Side-chain substitutions in a minibinder against a bacterial CENP-V/GFA protein

The target is a bacterial CENP-V/GFA domain-containing protein, and the sequence used here may be just one domain of it: MKGKGKCLCGSVKLEVEYASNELGACHCSMCRNWSGGPMLAIDCADSVKISGESNVVRYKSSDWAERGFCGKCGTHLFYFLVPNNQYHLPVGLLMSGDDYKLTHQIFIDEKPEYYEFKNETQNMTGAEVFAHFESGE

Its site combines a helix near the C terminus with neighboring strands and loops, and presents several aromatic rings among polar and charged groups. The starting design is a helical minibinder of 91 residues: LSELLVELLRLGIRNLVKNGYMSQSQANYFFRKINAIAREFLNSGGKDGKKFHKDFVDLVNEVMKSLDEKGKDTARMFIHYAYSVMRRAQQ

Backbone model:
């Protein structure tokens, strides 16, 4: 589905051609450090167009991943997988919030005790995420 | 997909060695365990998928427990990448 978003100050705008409607929560310590809570993100594949690119600061967190934010206001914009040209966007950045469904939680083994989602979701530890797709078809 | 999963875990372990978070001796230990899991699955004729999944998950947990926090961060980033690769392989 299509989506649009902007940073708080408006200097960076994003347009998404193909956003998944399946919302995931990541509880790993890195996502919580970056987001101030679990990262609630939407897979947008390689379908993201960015306006105001000169205001985007990219932090290269590994050989294969970057985290992007607005250099003026600090709004978190994306987690980007370099080899795949694949964007994951914070769901709160996108303007179509009623169409998303929380379907899964990953790194549930790193979730702190002080919050809980009541949604019925598929919950996976970090290791289970890695092995999630191995069951035979 | 079991073959892709094994290959991804091998790649992740090689990456940990390359970045200095795991010794080659430690990596060789984990490679032997990967080989044992894959061999047992093949010996079952590919029919014991639940045991393969359990043993694989247990091994990934063992790898994670062997790492300091910087090594764990590197592994977490690799797990996100592997997840993306596996999702694309299944569409």
């Amino acid at each position: 589905m299509k989506g649009k978003g902007k940073c708080l100050c408006g200097s960076v705008k994003l347009e998404v051609e193909y956003a998944s409607n399946e919302l995931g929560a990541c509880h790993c310590s890195m996502c919580r450090n970056w987001s101030g809570g679990p990262m609630l993100a939407i897979d947008c594949a390689d379908s993201v167009k960015i306006s105001g690119e000169s205001n985007v600061v990219r932090y290269k967190s590994s050989d294969w991943a970057e985290r992007g934010f607005c250099g003026k206001c600090g709004t978190h914009l994306f987690y980007f997988l370099v080899p795949n040209n694949q964007y994951h966007l914070p769901v709160g950045l996108l303007m179509s919030g009623d169409d998303y469904k929380l379907t899964h939680q990953i790194f549930i083994d790193e979730k702190p005790e002080y919050y809980e989602f009541k949604n019925e979701t598929q919950n996976m530890t970090g290791a289970e995420v890695f092995a999630h797709f191995e069951s035979g078809e | 997909l079991s073959e892709l999963l094994v290959e991804l875990l091998r790649l992740g372990i090689r990456n940990l060695v390359k970045n200095g978070y795991m010794s080659q001796s430690q990596a060789n230990y984990f490679f032997r365990k990967i080989n044992a899991i894959a061999r047992e699955f093949l010996n079952s004729g590919g029919k014991d998928g639940k045991k393969f999944h359990k043993d694989f998950v247990d091994l990934v947990n063992e790898v994670m427990k062997s790492l300091d926090e910087k090594g764990k961060d590197t592994a977490r980033m690799f797990i996100h990448y592997a997840y993306s690769v596996m999702r694309r392989a299944q569409q």

The binder's fourth helix runs across the site, from target M30 and E110 to target F133. Its first and third helices gather around target F130, and the first also reaches target W64. All structures and binding effects described here are computed, and confirming them would take experiments. Each variant is compared with the parent sequence, meaning the best design up to that point.

R76G, in the fourth helix, is predicted to diminish binding sharply. The arginine lies against target C28 and F107, hydrogen-bonds to target S29 and forms a salt bridge with target E110. Glycine has no side chain to do this work and tends to loosen helices. The variant cannot be placed reliably on the target and is dropped.

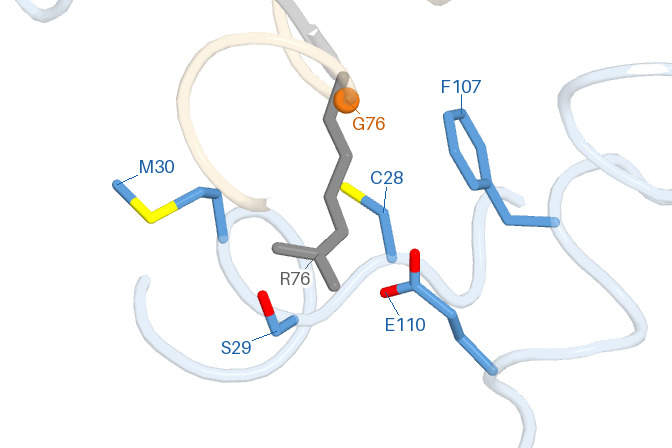
R76G near target C28, S29, F107 and E110, with the old side chain in gray, the new residue in orange and the target in blue. Throughout, dashed lines are the polar contacts of just the one model drawn; only those that persist from model to model count as bonds in the text.

With R76L, the modelled interaction gets weaker, and again the binding geometry is uncertain. Leucine suits a helix and offers nonpolar surface, so the result suggests that arginine's reach and polar tip matter here. R76 stays.

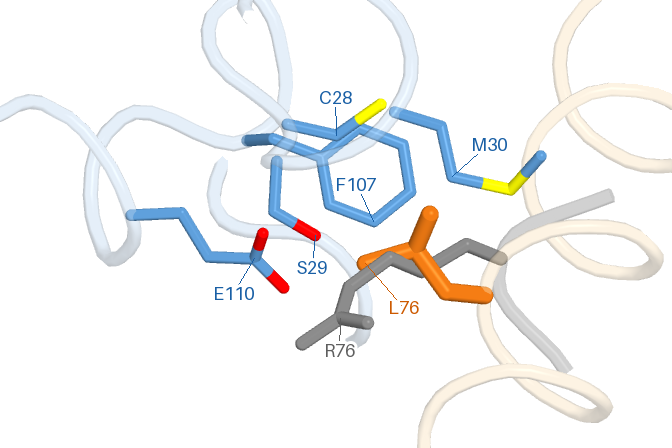
R76L beside target C28, S29, F107 and E110.

Together, M77W and F78R are predicted to destabilize the complex severely. In the parent, M77 touches target M30, S61 and S62, while its fourth-helix neighbor F78 meets target W64 and F130. Tryptophan may crowd the first spot, and arginine may bury a charge at the second. With no dependable model of the bound pair, neither explanation can be singled out.

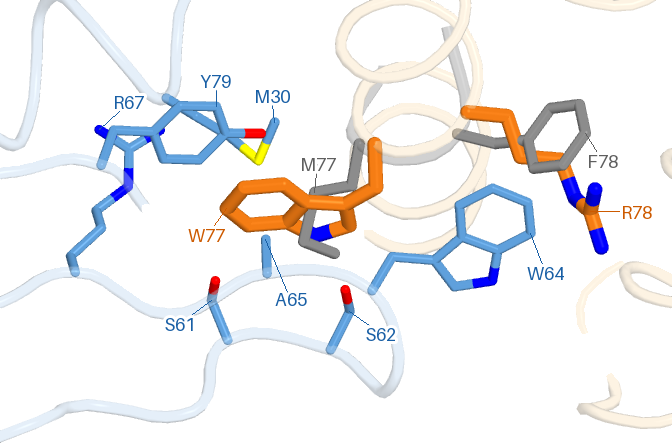
M77W and F78R among target M30, S61, S62 and W64.

Combining L9F in the first helix with F56I in the third is predicted to boost binding greatly. The partners stay the same: position 9 touches target F130, and position 56 touches target F130 and A131. Moving the aromatic ring from one helix to the other may give a closer fit around target F130, though the contacts alone do not explain the gain. Both substitutions enter the parent sequence.

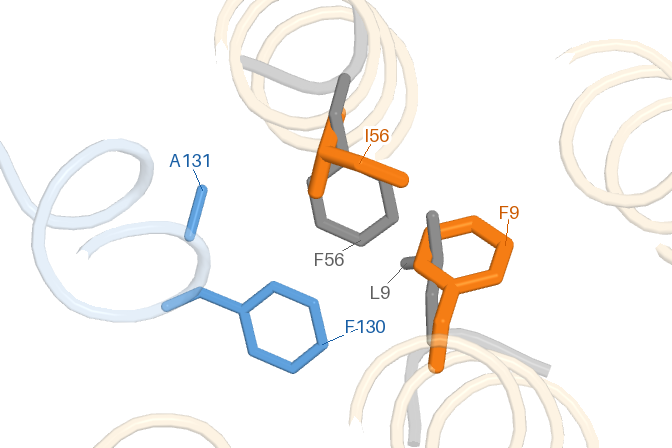
L9F and F56I around target F130 and A131.

The fourth-helix pair D73F and R76Y is inferior by the score. F73 keeps the aspartate's contact with target M30 and adds target S29. Y76 still rests against target C28, F107 and E110, but a hydrogen bond replaces the salt bridge to E110, and the bond to S29 disappears. Losing the positive charge is a plausible cost, consistent with the other substitutions at 76, although D73F may contribute.

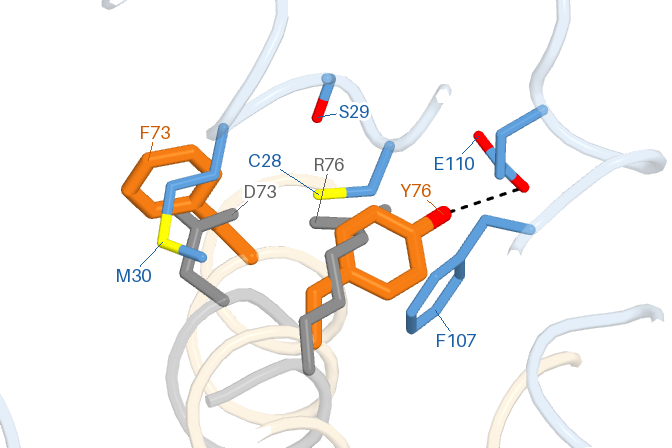
D73F and R76Y facing target S29, M30, F107 and E110.

V57S, in the third helix, is predicted to diminish binding. Valine spans target A127 and E128, whereas the smaller, polar serine reaches only A127. Elsewhere, binder M77 and Y83 lose touch with target A65 and F133, respectively. A compact nonpolar group seems to cover this end of the target helix better, and V57 is retained.

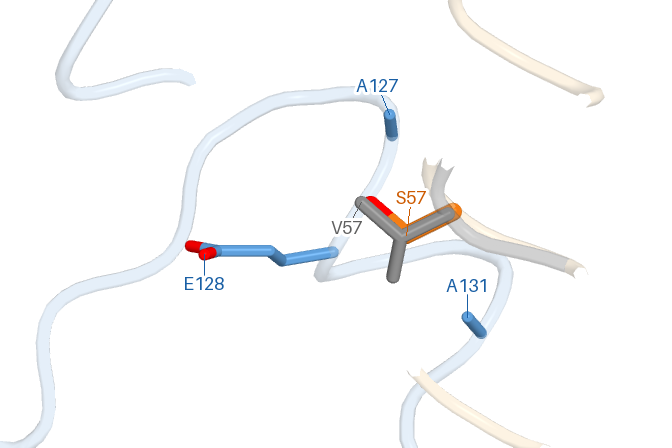
V57S next to target A127, E128 and A131.

N15M, in the first helix, leaves the modelled interaction about as strong as before. Asparagine both touches target W64 and hydrogen-bonds to it, while methionine keeps only the packing. Extra nonpolar contact with the ring may offset the missing bond. The parent keeps N15.

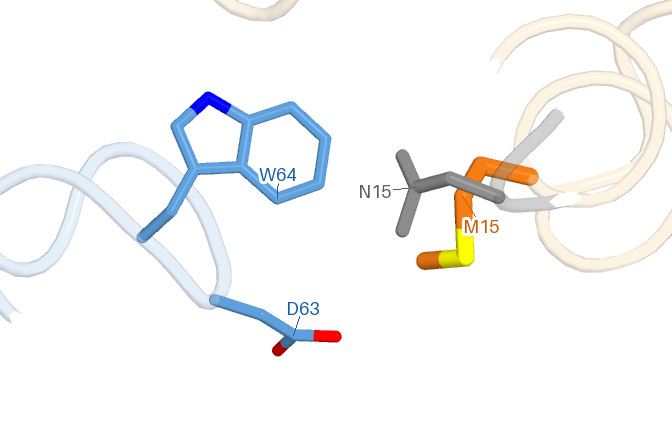
N15M beside target D63 and W64.

V60F in the third helix and Q90H in the fourth are together predicted to destabilize the complex. Position 60 still meets target A127 and F130, and position 90 still meets target F133, but binder L8 loses its contact with target F130. The larger ring at 60 may disturb the packing there, although the histidine's share is unknown.

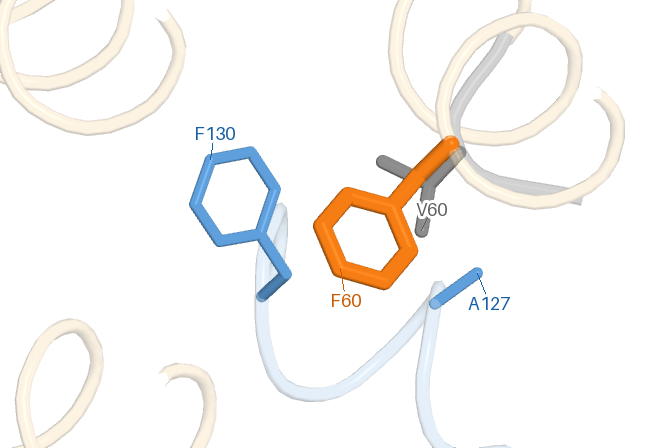
V60F against target A127 and F130.

When I79M is paired with Q90N in the fourth helix, the modelled interaction gets weaker. Methionine keeps target F107 and F130 but trades target V129 for G126. The shorter N90 leaves target F133 and only grazes target E134. Binder R76 also loses its packing against target C28 and F107. Any of these shifts could account for the decline, and neither substitution is kept.

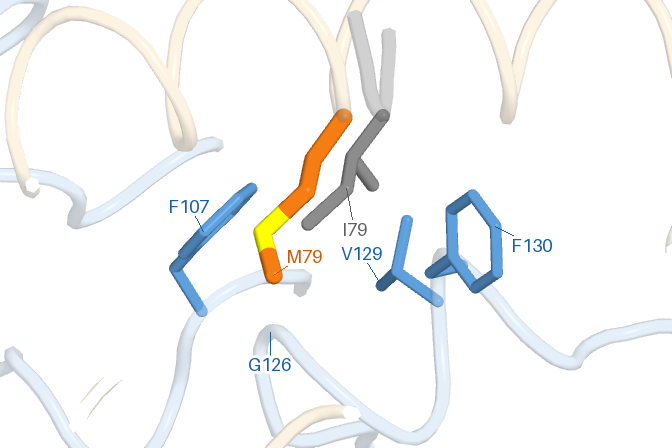
I79M among target F107, G126, V129 and F130.

The variant carrying G49H and R87K is far superior by the score. In the fourth helix, R87 only brushes target D43 and F133, whereas lysine forms a salt bridge with D43 and settles against F133. In the third helix, H49 makes faint contact with target E134 and E137, where glycine has no lasting partner. A better-placed positive charge is the likelier explanation, but histidine also favors a helix more than glycine does, and the effects are not separated. Both substitutions are carried forward.

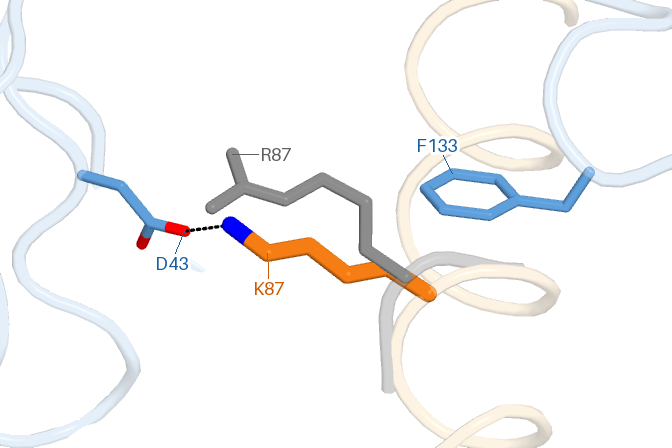
R87K with target D43 and F133.

L1V at the N terminus, together with I56R, is predicted to diminish binding strongly. V1 exchanges leucine's glancing contacts for one with target S135. R56 hydrogen-bonds to the backbone of target A131 but gives up isoleucine's contact with target F130. Binder L5 and L8 also lose that ring, and binder L11 loses target W64. A long, charged side chain may be disrupting the nonpolar cluster, so that the new bond is poor compensation.

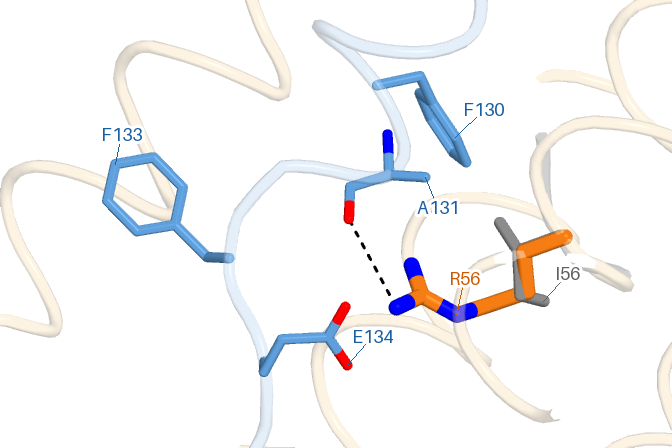
I56R near target F130, A131, F133 and E134.

M77D is predicted to stabilize the complex. Methionine lies against target M30, S61, S62, W64 and A65. Aspartate lets go of M30 but stays close to W64 and A65, and it hydrogen-bonds to target S61, S62 and Y79. Those residues all carry hydroxyl groups, which probably makes this pocket a good home for a carboxylate. As the only substitution, M77D can take the credit, and it joins the parent sequence.

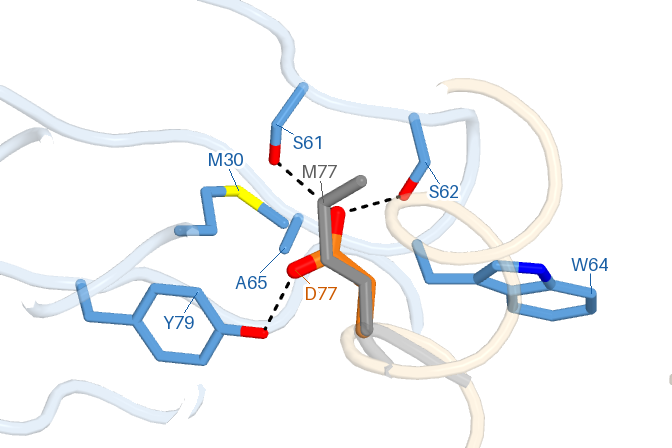
M77D among target S61, S62, W64, A65 and Y79.

Making I79T and H80L together in the fourth helix has little effect on predicted binding. Threonine, branched like isoleucine, keeps target F107, V129 and F130 and loses only G126. Leucine meets target Y79 and L81 just as histidine does. Much the same surface remains covered, which may explain the tie. The parent is unchanged.

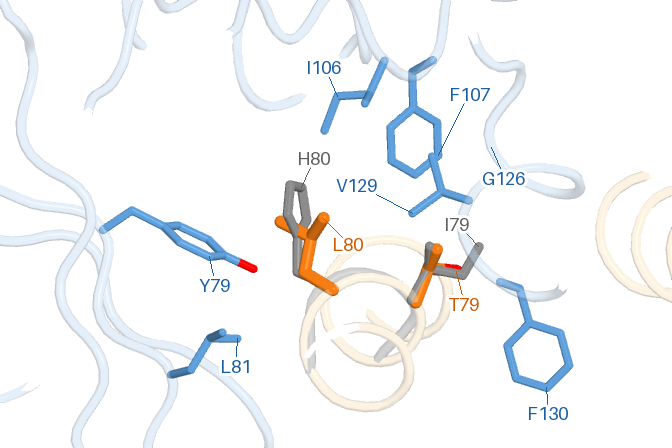
I79T and H80L facing target Y79, L81, F107, V129 and F130.

N61K in the third helix plus R88Q in the fourth is level with the parent by the score. Lysine rests on target A127, which asparagine only skims, while glutamine loosens arginine's contact with target N84. The effects may cancel, or both may be small. Neither substitution is adopted.

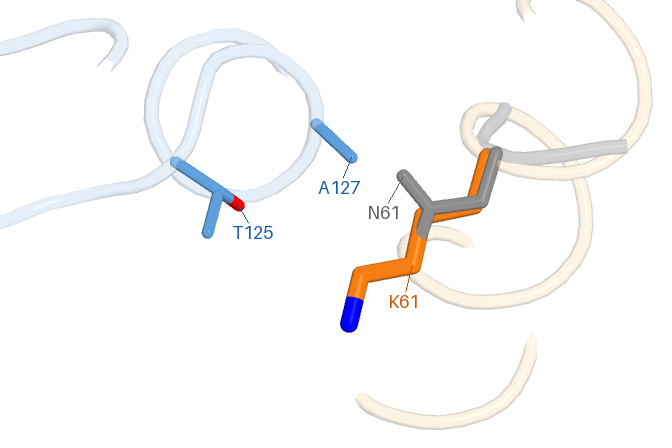
N61K near target T125 and A127.

With E40D, the predicted stability of the complex is essentially unchanged. This second-helix position has no sustained contact with the target in either form, and the substitution preserves the negative charge. E40 stays.

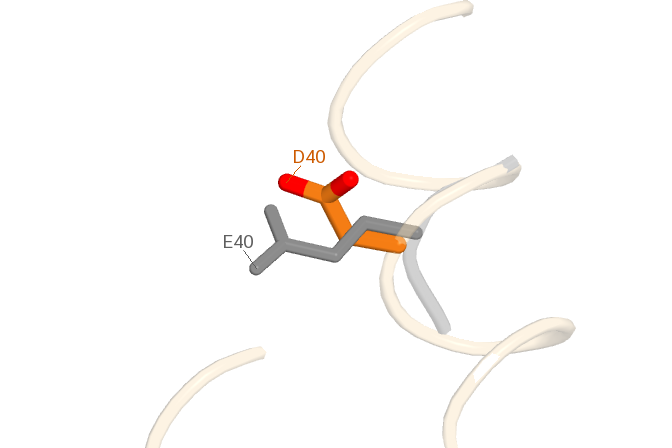
E40D, with no target residue close enough to be drawn.

N15Y with D73W makes the modelled interaction much weaker. In the current parent, N15 hydrogen-bonds to target D63 and W64. Tyrosine touches both but bonds to neither, and binder N19 also loses its bond to D63. W73 meets target M30 as aspartate does, while adjacent binder T74 loses target S62. Since methionine is tolerated at 15 in an earlier parent, lost hydrogen bonds may be only part of the story, and the bulk of either new ring could matter.

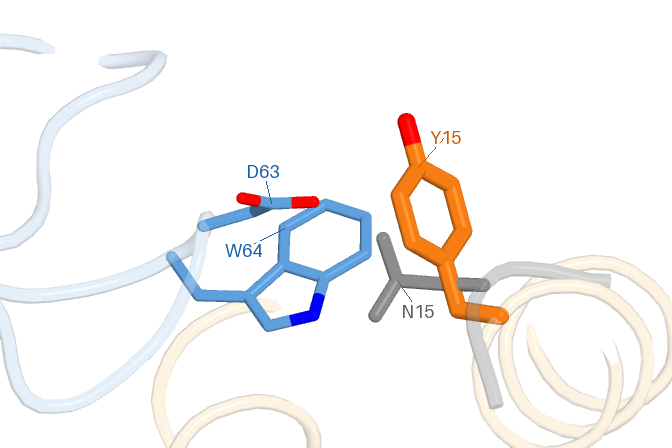
N15Y alongside target D63 and W64.

F52H, in the third helix, is predicted neither to boost nor to diminish binding appreciably. Both rings lie against target E134. Histidine adds a hydrogen bond to it, as does binder H49, but the backbone of binder S2 loses its own. The glutamate appears to change partners for little net benefit, and F52 remains.

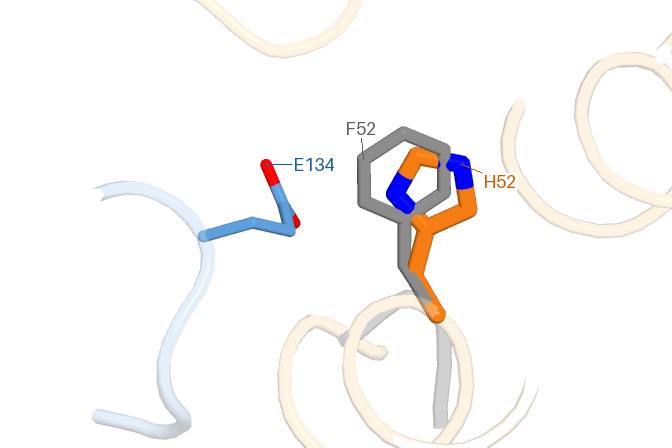
F52H next to target E134.

The combination of I56N and S84V is comparable to the parent by the score. N56 loses target F130 and scarcely reaches target A131, and binder L8 also slips off F130. In the fourth helix, V84 replaces serine's hydrogen bonds to target N84 and Q86 with simple packing against N84. The contacts do not explain why these losses cost so little. Neither substitution is carried forward.

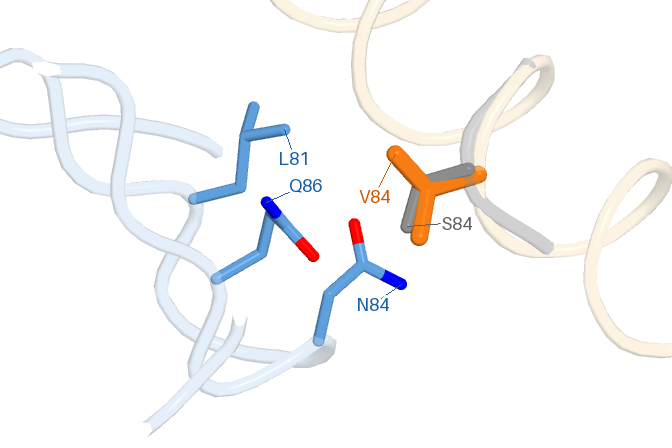
S84V near target L81, N84 and Q86.

The best design of the series carries L9F, G49H, F56I, M77D and R87K, and is far superior to the start by the score, with a confidently predicted interface. Its sequence is: LSELLVELFRLGIRNLVKNGYMSQSQANYFFRKINAIAREFLNSGGKDHKKFHKDIVDLVNEVMKSLDEKGKDTARDFIHYAYSVMKRAQQ

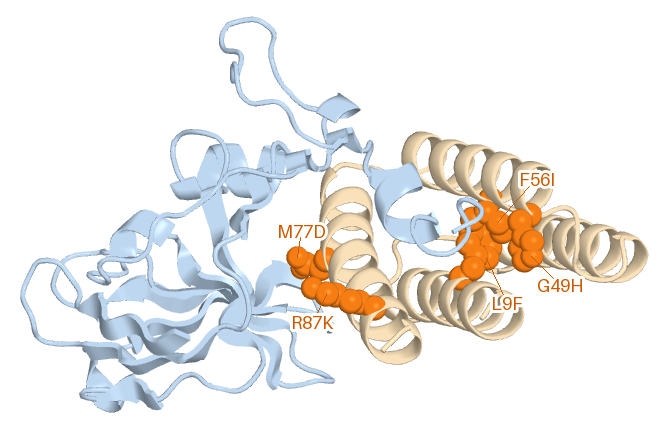
The whole final complex, with the target in pale blue, the binder in pale orange and the side chains that differ from the start as orange spheres.

The predictions favor a binder that surrounds target F130 and its helix with well-fitted nonpolar side chains. Binder L5, L8, F9, I56, V60, I79 and A82 meet that ring, with F9 and I56 favored as a pair, and valine is preferred to serine at 57. Smaller neutral or similarly sized polar residues can be tolerated, as the variants containing T79 and N56 show.

Along the fourth helix, the predictions favor charges matched to their surroundings: arginine at 76 for target E110, aspartate at 77 for target S61, S62 and Y79, and lysine at 87, tested only alongside H49, for target D43. Beside target W64, either asparagine or methionine serves at binder position 15.

The clearest thing to avoid is replacing binder R76. Paired substitutions also argue, less directly, against arginine at 56 or 78, large aromatic rings at 15, 60, 73 or 77, methionine at 79 and replacement of Q90. An added hydrogen bond does not by itself ensure stronger predicted binding, so each should be weighed against the packing and polar contacts it displaces.